User: How does a nanobody grip a site that mixes exposed strand backbone, nonpolar patches and positively charged side chains? The target is a Roadblock/LAMTOR2 domain-containing protein from Nitrososphaerota.

Target sequence: MVKTPADKWKDTVIKYRKQCQSILKISNSVRYAGVVNAYGRTLTGMVKPNLKPLLKSEQVKNEFFIISTLMSLRKETVSTVGKLEHVILQHQKVTIVILQKNNVTFYVSIDRKEKGLEKIIASIKKVI

Starting nanobody: DVQLVESGGGLVQPGGSLRLSCAASGRIFIIAGMGWFRQAPGKEREFIGAIDWFLGTTYYALSEKGRFTISRDNSKNTLYLQMNSLRPEDTAVYYCAASDIVAFYEDWYDYWGQGTLVTVSS

Predicted structure:
């Protein structure tokens, strides 16, 4: 049975959602895991259950647009400085880790008090 | 571009049961999560529970224990809320909502139905 384009898309979204679930399970410090396309639009994501978000949905979605632009710009310098491995945005309350794979961007929000950030990043890279 | 229509509200006696439905249409492939909320007169809107739309995993507010069940029917793109052992305190407008993520707070839901009134009174 030949899968339609819509069926292939559903399979892809389910894969990303399972990856988001796996990322949330890496540590109790993970607050959110999501996947954003090259245009800054959310493909899927999951907030840690029973967690009140710090930002409103619109504020986070505006951030995604800016991040997708940054990822696009970083591709223009690959021949000079190599591929971008990850981005860390450290705030007083949260750390955001941004990773790109297969033309999608993983956006992971982590409690700032987390002391094992390097291990969490390594685990994320294994899951995606 | 996603439309949500609730139905099934009405008047019910204490101790009774009611099943609410929420039919989704439009660009439903963008939905990752759906949820039920309610707003009693003079109160803030409160989260009841959510479902991961494709995987079927359900999540309930900590305050909601055992009386309400969320389910879905993929063939009809319909979300359900089964409410049992209803009490006068459950009187509220019940809202269906959808999001492009699996979320548990109303601010993360971008698509909302019009609401359906449930009145629990003798």
């Amino acid at each position: 049975m030949v899968k339609t384009p819509a069926d292939k898309w559903k399979d892809t979204v389910i894969k990303y959602r399972k990856q988001c679930q796996s990322i949330l399970k890496i540590s109790n410090s993970v607050r959110y895991a999501g996947v954003v396309n090259a245009y800054g639009r959310t493909l899927t994501g999951m907030v840690k259950p029973n967690l009140k978000p710090l930002l409103k949905s619109e504020q986070v979605k505006n951030e995604f647009f800016i991040i997708s632009t940054l990822m696009s710009l970083r591709k223009e310098t690959v021949s000079t400085v190599g591929k971008l491995e990850h981005v860390i945005l450290q705030h007083q309350k949260v750390t955001i880790v941004i990773l790109q794979k297969n033309n999608v961007t993983f956006y992971v929000s982590i409690d700032r008090k987390e002391k094992g950030l390097e291990k969490i990043i390594a685990s994320i890279k294994k899951v995606i | 571009d996603v439309q949500l229509v609730e139905s099934g509200g009405g008047l019910v006696q204490p101790g009774g049961s009611l099943r609410l439905s929420c039919a989704a249409s439009g660009r439903i492939f963008i939905i990752a999560g759906m949820g039920w909320f309610r707003q009693a007169p003079g109160k803030e809107r409160e989260f009841i529970g959510a479902i991961d739309w494709f995987l079927g995993t359900t999540y309930y507010a900590l305050s909601e224990k055992g009386r309400f069940t969320i389910s879905r029917d993929n063939s009809k793109n319909t979300l359900y809320l089964q409410m049992n052992s209803l009490r006068p305190e459950d009187t509220a407008v019940y809202y269906c909502a959808a999001s492009d993520i699996v979320a548990f707070y109303e601010d993360w839901y971008d698509y909302w139905g019009q609401g359906t009134l449930v009145t629990v009174s003798s």

Advisor: It has to cover nonpolar surface while finding partners for the polar groups it takes out of water. None of these binders has been made or assayed, so all structures and binding effects are predictions. Each round compares a substitution with the baseline, the best design so far. Residues are numbered sequentially along each chain, not by an antibody scheme.

User: What does A103I do in the binder's CDR3?

Advisor: Computed binding goes down. Alanine only grazes the target's V47, and with isoleucine the complex cannot be placed reliably. A light contact need not mean spare room, and the larger, branched side chain may crowd the loop.

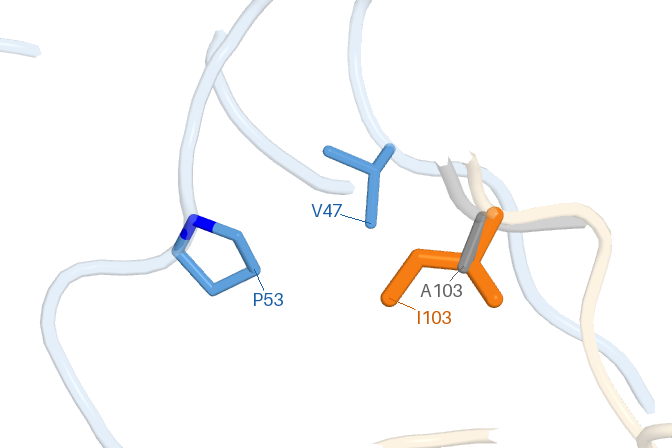
A103I near target V47 and P53, with the old side chain gray, the new one orange and target residues blue. Only one of the repeated predictions is pictured each time, with dashes for its possible hydrogen bonds; the text counts only contacts that most of the models share.

User: And D52S, in CDR2?

Advisor: It is expected to reduce affinity sharply. The aspartate forms a salt bridge with R17 on a target helix, while the serine variant has no dependable docked structure. Serine is short and neutral, so the lost charge pairing is the likely cause.

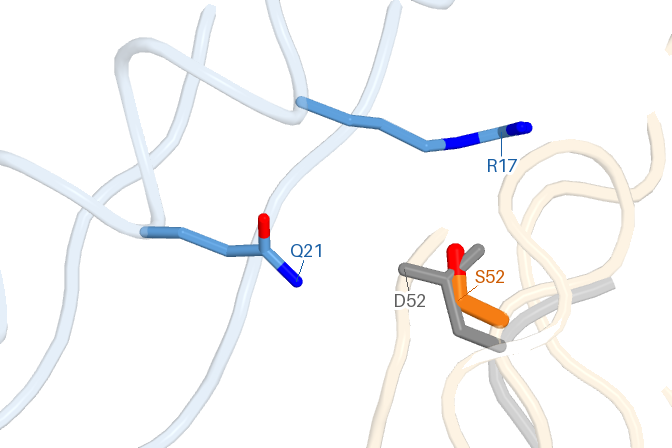
D52S beside target R17 and Q21.

User: How does D110E fare in CDR3?

Advisor: It is predicted to be tolerated, with no real gain. Both acids form a salt bridge with the target's K61, whose flexible side chain can presumably adjust to the extra methylene. The baseline keeps D110.

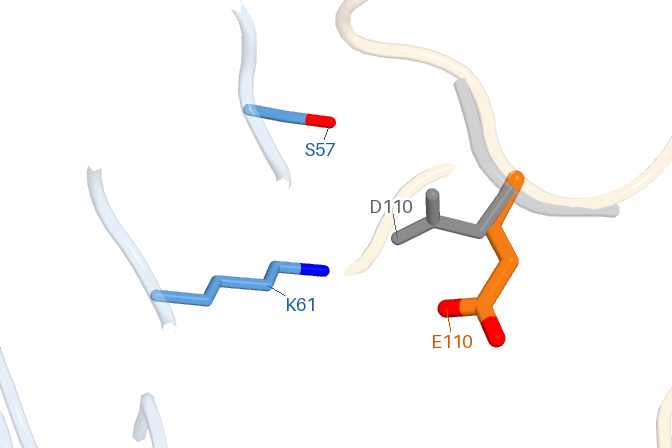
D110E with target S57 and K61.

User: What about W108H in the same loop?

Advisor: Computed binding stays about level. Tryptophan lies against the target's P53, S57 and V60, whereas histidine retains only P53. The contacts with that helix apparently add little in this design. W108 stays.

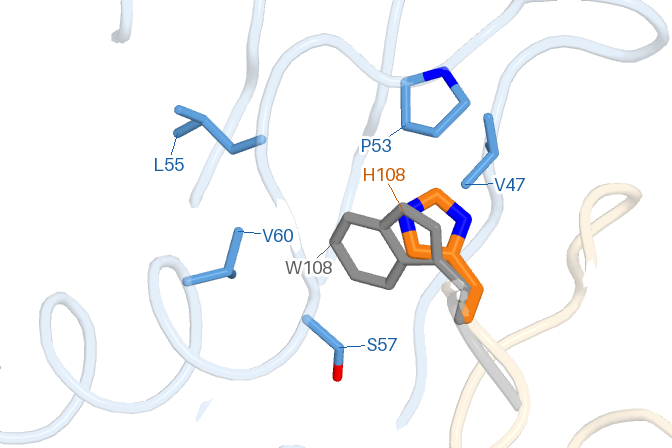
W108H among target V47, P53, L55, S57 and V60.

User: What happens with L55H in CDR2?

Advisor: This variant is expected to be a much weaker binder. Leucine rests against the target's K18, and no trustworthy arrangement emerges with histidine. Lysine has a long hydrocarbon stem beneath its charge, which may suit leucine better than a flat, polar ring.

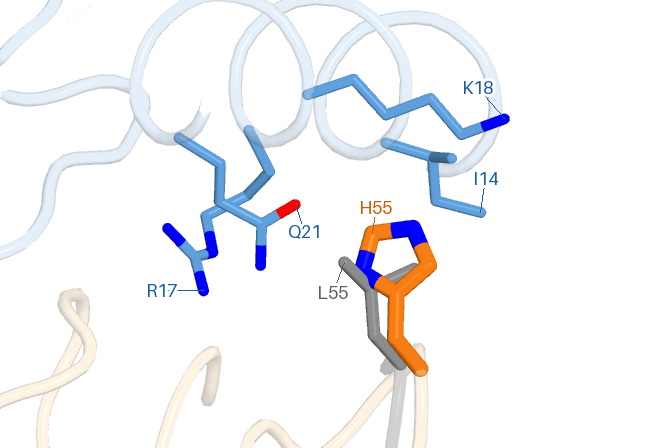
L55H near target I14, R17, K18 and Q21.

User: And F104L in CDR3?

Advisor: Computed binding drops steeply. Phenylalanine covers the target's V47, K48 and P49, where a strand runs into a loop. The leucine variant's placement is uncertain, but the result suggests that being nonpolar is not enough and that the broad ring face matters.

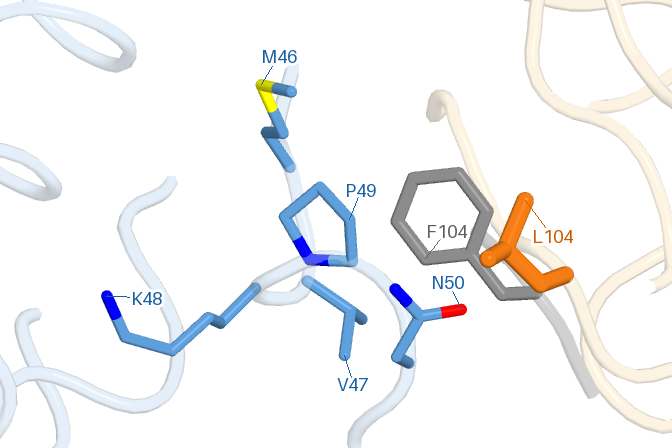
F104L along target residues M46 to N50.

User: What does Y59M do in CDR2?

Advisor: It is predicted to be severely damaging. Tyrosine sits against the target's M46 and P49, while methionine yields no convincing complex. Aromatic rings pair well with both sulfur and proline rings, and a flexible chain may be a poor replacement.

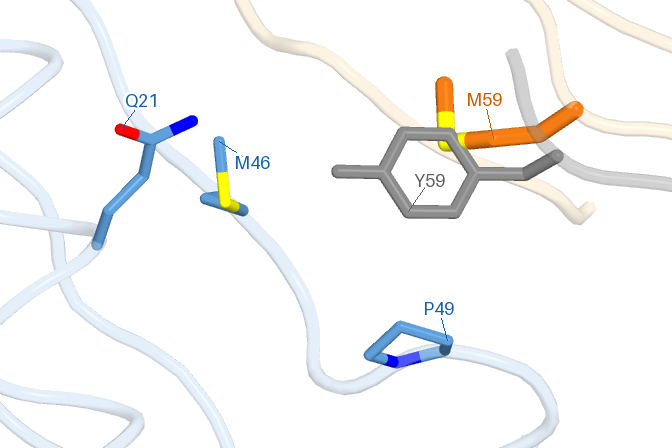
Y59M with target Q21, M46 and P49.

User: How about F104Y in CDR3?

Advisor: It is expected to reduce affinity, though less than leucine does. Whether the ring still meets the target's V47, K48 and P49 is unclear, because the binding geometry is unreliable. Keeping an aromatic ring plausibly softens the loss, while the hydroxyl may lack room or a partner.

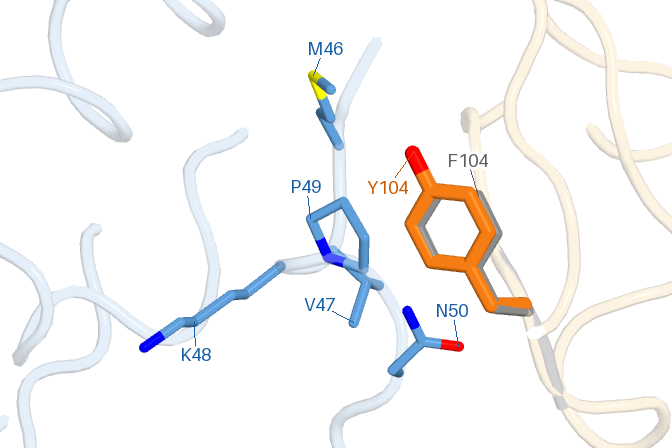
F104Y beside target residues M46 to N50.

User: What about I101L, also in CDR3?

Advisor: Computed binding goes down. Isoleucine touches G45 on a target strand, and the leucine variant does not settle into a clear position. The two side chains are isomers, so the difference probably lies in shape, with leucine's branch sitting farther from the backbone.

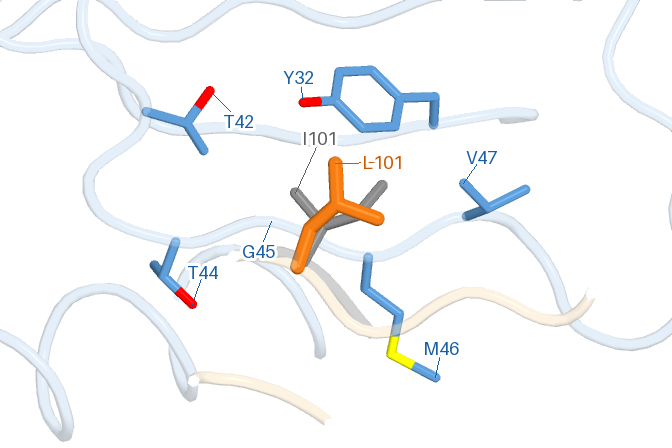
I101L near target Y32, T42 and T44 to V47.

User: And W108V?

Advisor: Predicted affinity is essentially unchanged. Like histidine, valine keeps the target's P53 and gives up S57 and V60. Elsewhere, binder Y105 loses contact with target P53, and binder R27 approaches the similarly charged target R41. Position 108 appears permissive, and the baseline retains tryptophan.

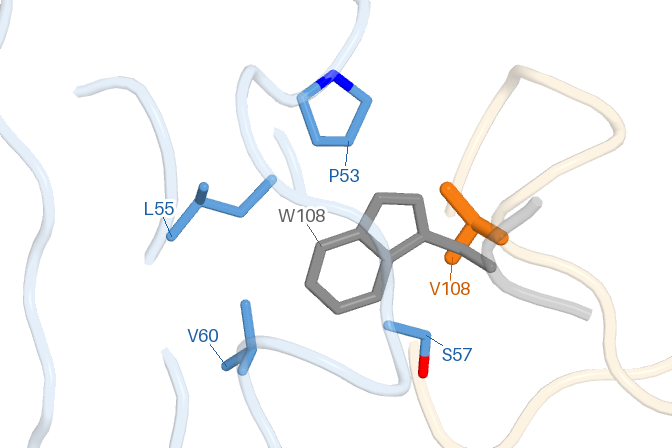
W108V with target P53, L55, S57 and V60.

User: What does the round with Y59I show?

Advisor: A far weaker binder is expected. No reliable structure shows what replaces tyrosine's contacts with the target's M46 and P49. Flexible methionine and branched isoleucine both fare badly, which points to a need for tyrosine's ring, or possibly its hydroxyl. The starting design is still the baseline.

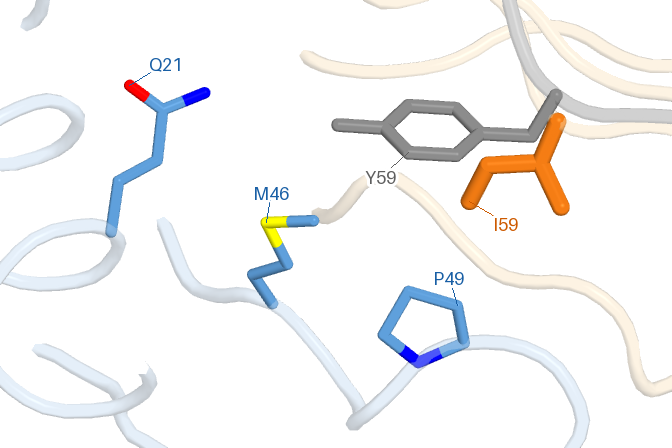
Y59I laid onto the earlier design's pose, near target Q21, M46 and P49.

User: How does I101F fare?

Advisor: Computed binding goes up greatly, and this becomes the baseline. Where isoleucine meets only the target's G45, phenylalanine also reaches G34, T42, M46 and F64. Glycines have no side chain, so they probably leave a hollow in the sheet that a flat ring fills better than isoleucine or leucine.

Binder W108 also gains contact with target Y32 and V47. The improvement comes even though binder Y105 leaves target P53 and binder R27 nears the positive charge of target R41.

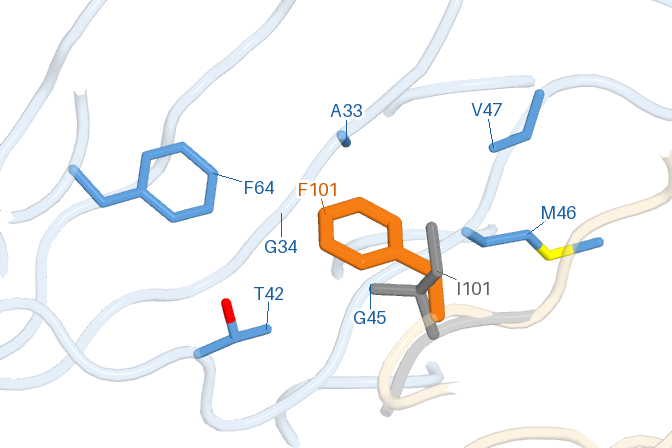
I101F among target A33, G34, T42, G45, M46, V47 and F64.

User: On that baseline, what does the neighboring D100Q do?

Advisor: It is predicted to be damaging. Aspartate touches the target's T42 and forms a salt bridge with K61, whereas glutamine offers only a hydrogen bond to that lysine. Binder F101 also trades target G34 and M46 for Y32, and binder Y105 regains target P53. Both the missing charge and the altered seating of the ring may contribute. D100 stays.

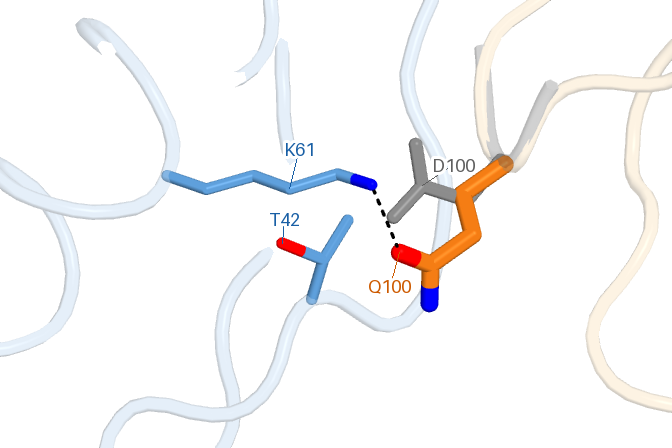
D100Q beside target T42 and K61.

User: And F104D?

Advisor: It is expected to reduce affinity greatly. The ring that covers the target's V47, K48 and P49 is gone, and the resulting complex is too uncertain to read. Despite the nearby lysine, this patch seems to want a nonpolar ring, and a carboxylate is costly to pull out of water. The baseline keeps F104.

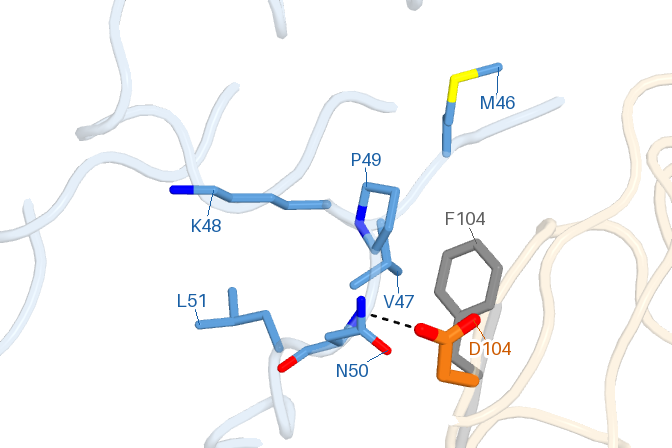
F104D along target residues M46 to L51.

User: What happens with F101W?

Advisor: It is expected to enhance affinity, and it is carried forward. Tryptophan keeps phenylalanine's contacts with the target's G34, T42, G45, M46 and F64, and adds Y32 and A33. The larger indole appears to cover the same hollow more completely.

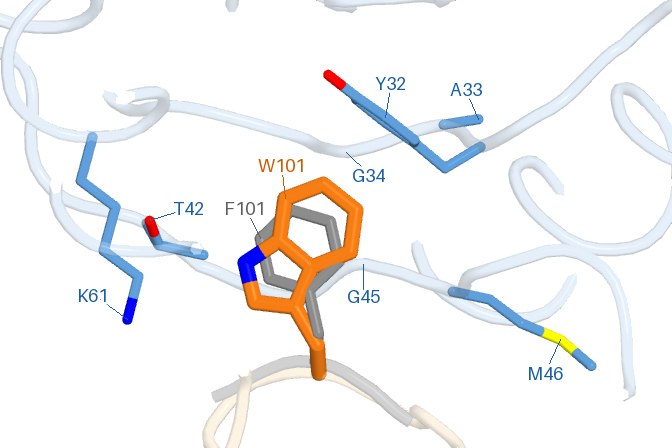
F101W among target Y32, A33, G34, T42, G45, M46 and K61.

User: What about V102T, next along CDR3?

Advisor: The substitution is predicted to be advantageous and joins the baseline. Valine's backbone hydrogen-bonds to the backbone of the target's G45 and V47, and the residue also leans on M46. Threonine preserves that pairing and adds a hydrogen bond to target R17, although both it and binder Y59 now lack contact with target M46. Threonine is nearly valine's shape, so its hydroxyl probably gains a polar partner worth more than the lost packing.

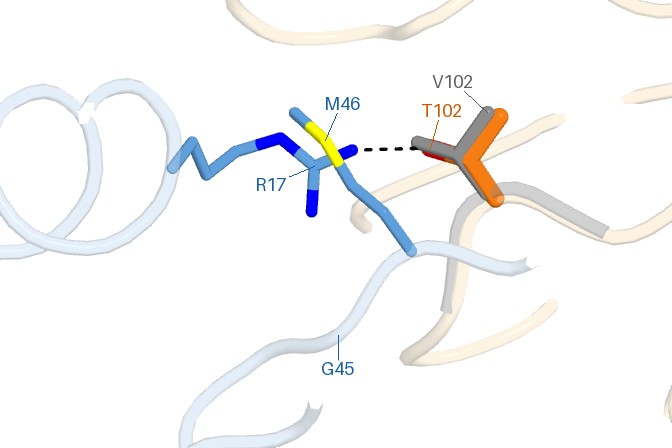
V102T with target R17, G45 and M46.

User: And F54Y in CDR2?

Advisor: This is expected to be a stronger binder, and it becomes the baseline. Both rings lie along the target helix at K10, V13, I14 and R17, so the contacts do not explain the gain.

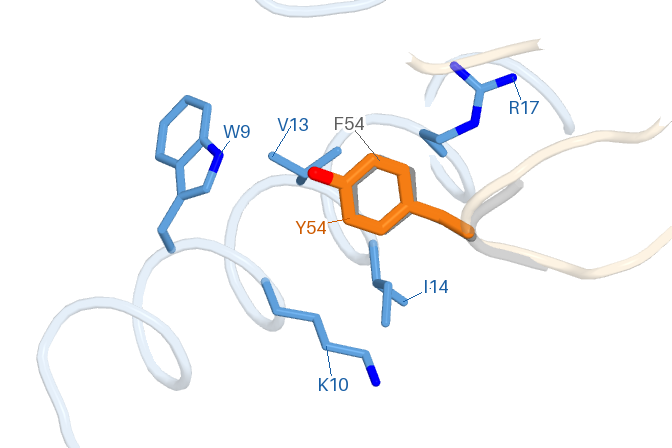
F54Y beside target W9, K10, V13, I14 and R17.

User: Which design ranks highest overall?

Advisor: The one carrying F54Y, I101W and V102T relative to the start. Its computed binding is far stronger than the starting design's, and its interface is predicted with confidence.

Final sequence: DVQLVESGGGLVQPGGSLRLSCAASGRIFIIAGMGWFRQAPGKEREFIGAIDWYLGTTYYALSEKGRFTISRDNSKNTLYLQMNSLRPEDTAVYYCAASDWTAFYEDWYDYWGQGTLVTVSS

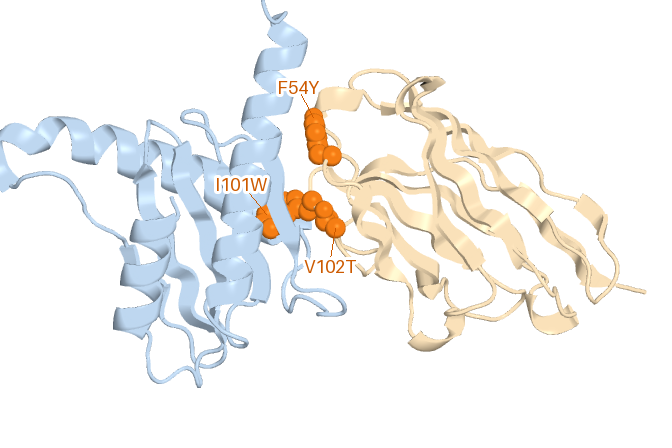
The whole final complex, with the target pale blue, the binder pale orange and the side chains that differ from the start as orange spheres.

User: So what does this target want from a binder?

Advisor: The predictions favor a CDR3 that pairs its backbone with the target strand at G45 and V47 and sets a large aromatic side chain over G34 and G45. At binder position 101, tryptophan leads, followed by phenylalanine, with isoleucine and leucine well behind. At 102, threonine is preferred to valine, probably because it also reaches target R17.

Around that core, they favor phenylalanine at binder 104 and tyrosine at 59, both against target P49, with tyrosine at 54 and leucine at 55 along the helix bearing target R17. They also favor acids at binder 52 and 100, facing target R17 and K61 respectively. Binder 110 accepts either acid, and 108 tolerates histidine or valine, at least in the starting design.

The changes to avoid, by these predictions, are neutralizing binder 52 or 100, replacing the ring at 59 or 104 with a nonaromatic side chain, adding a hydroxyl to the ring at 104, putting histidine at 55, and enlarging the alanine at 103 to isoleucine.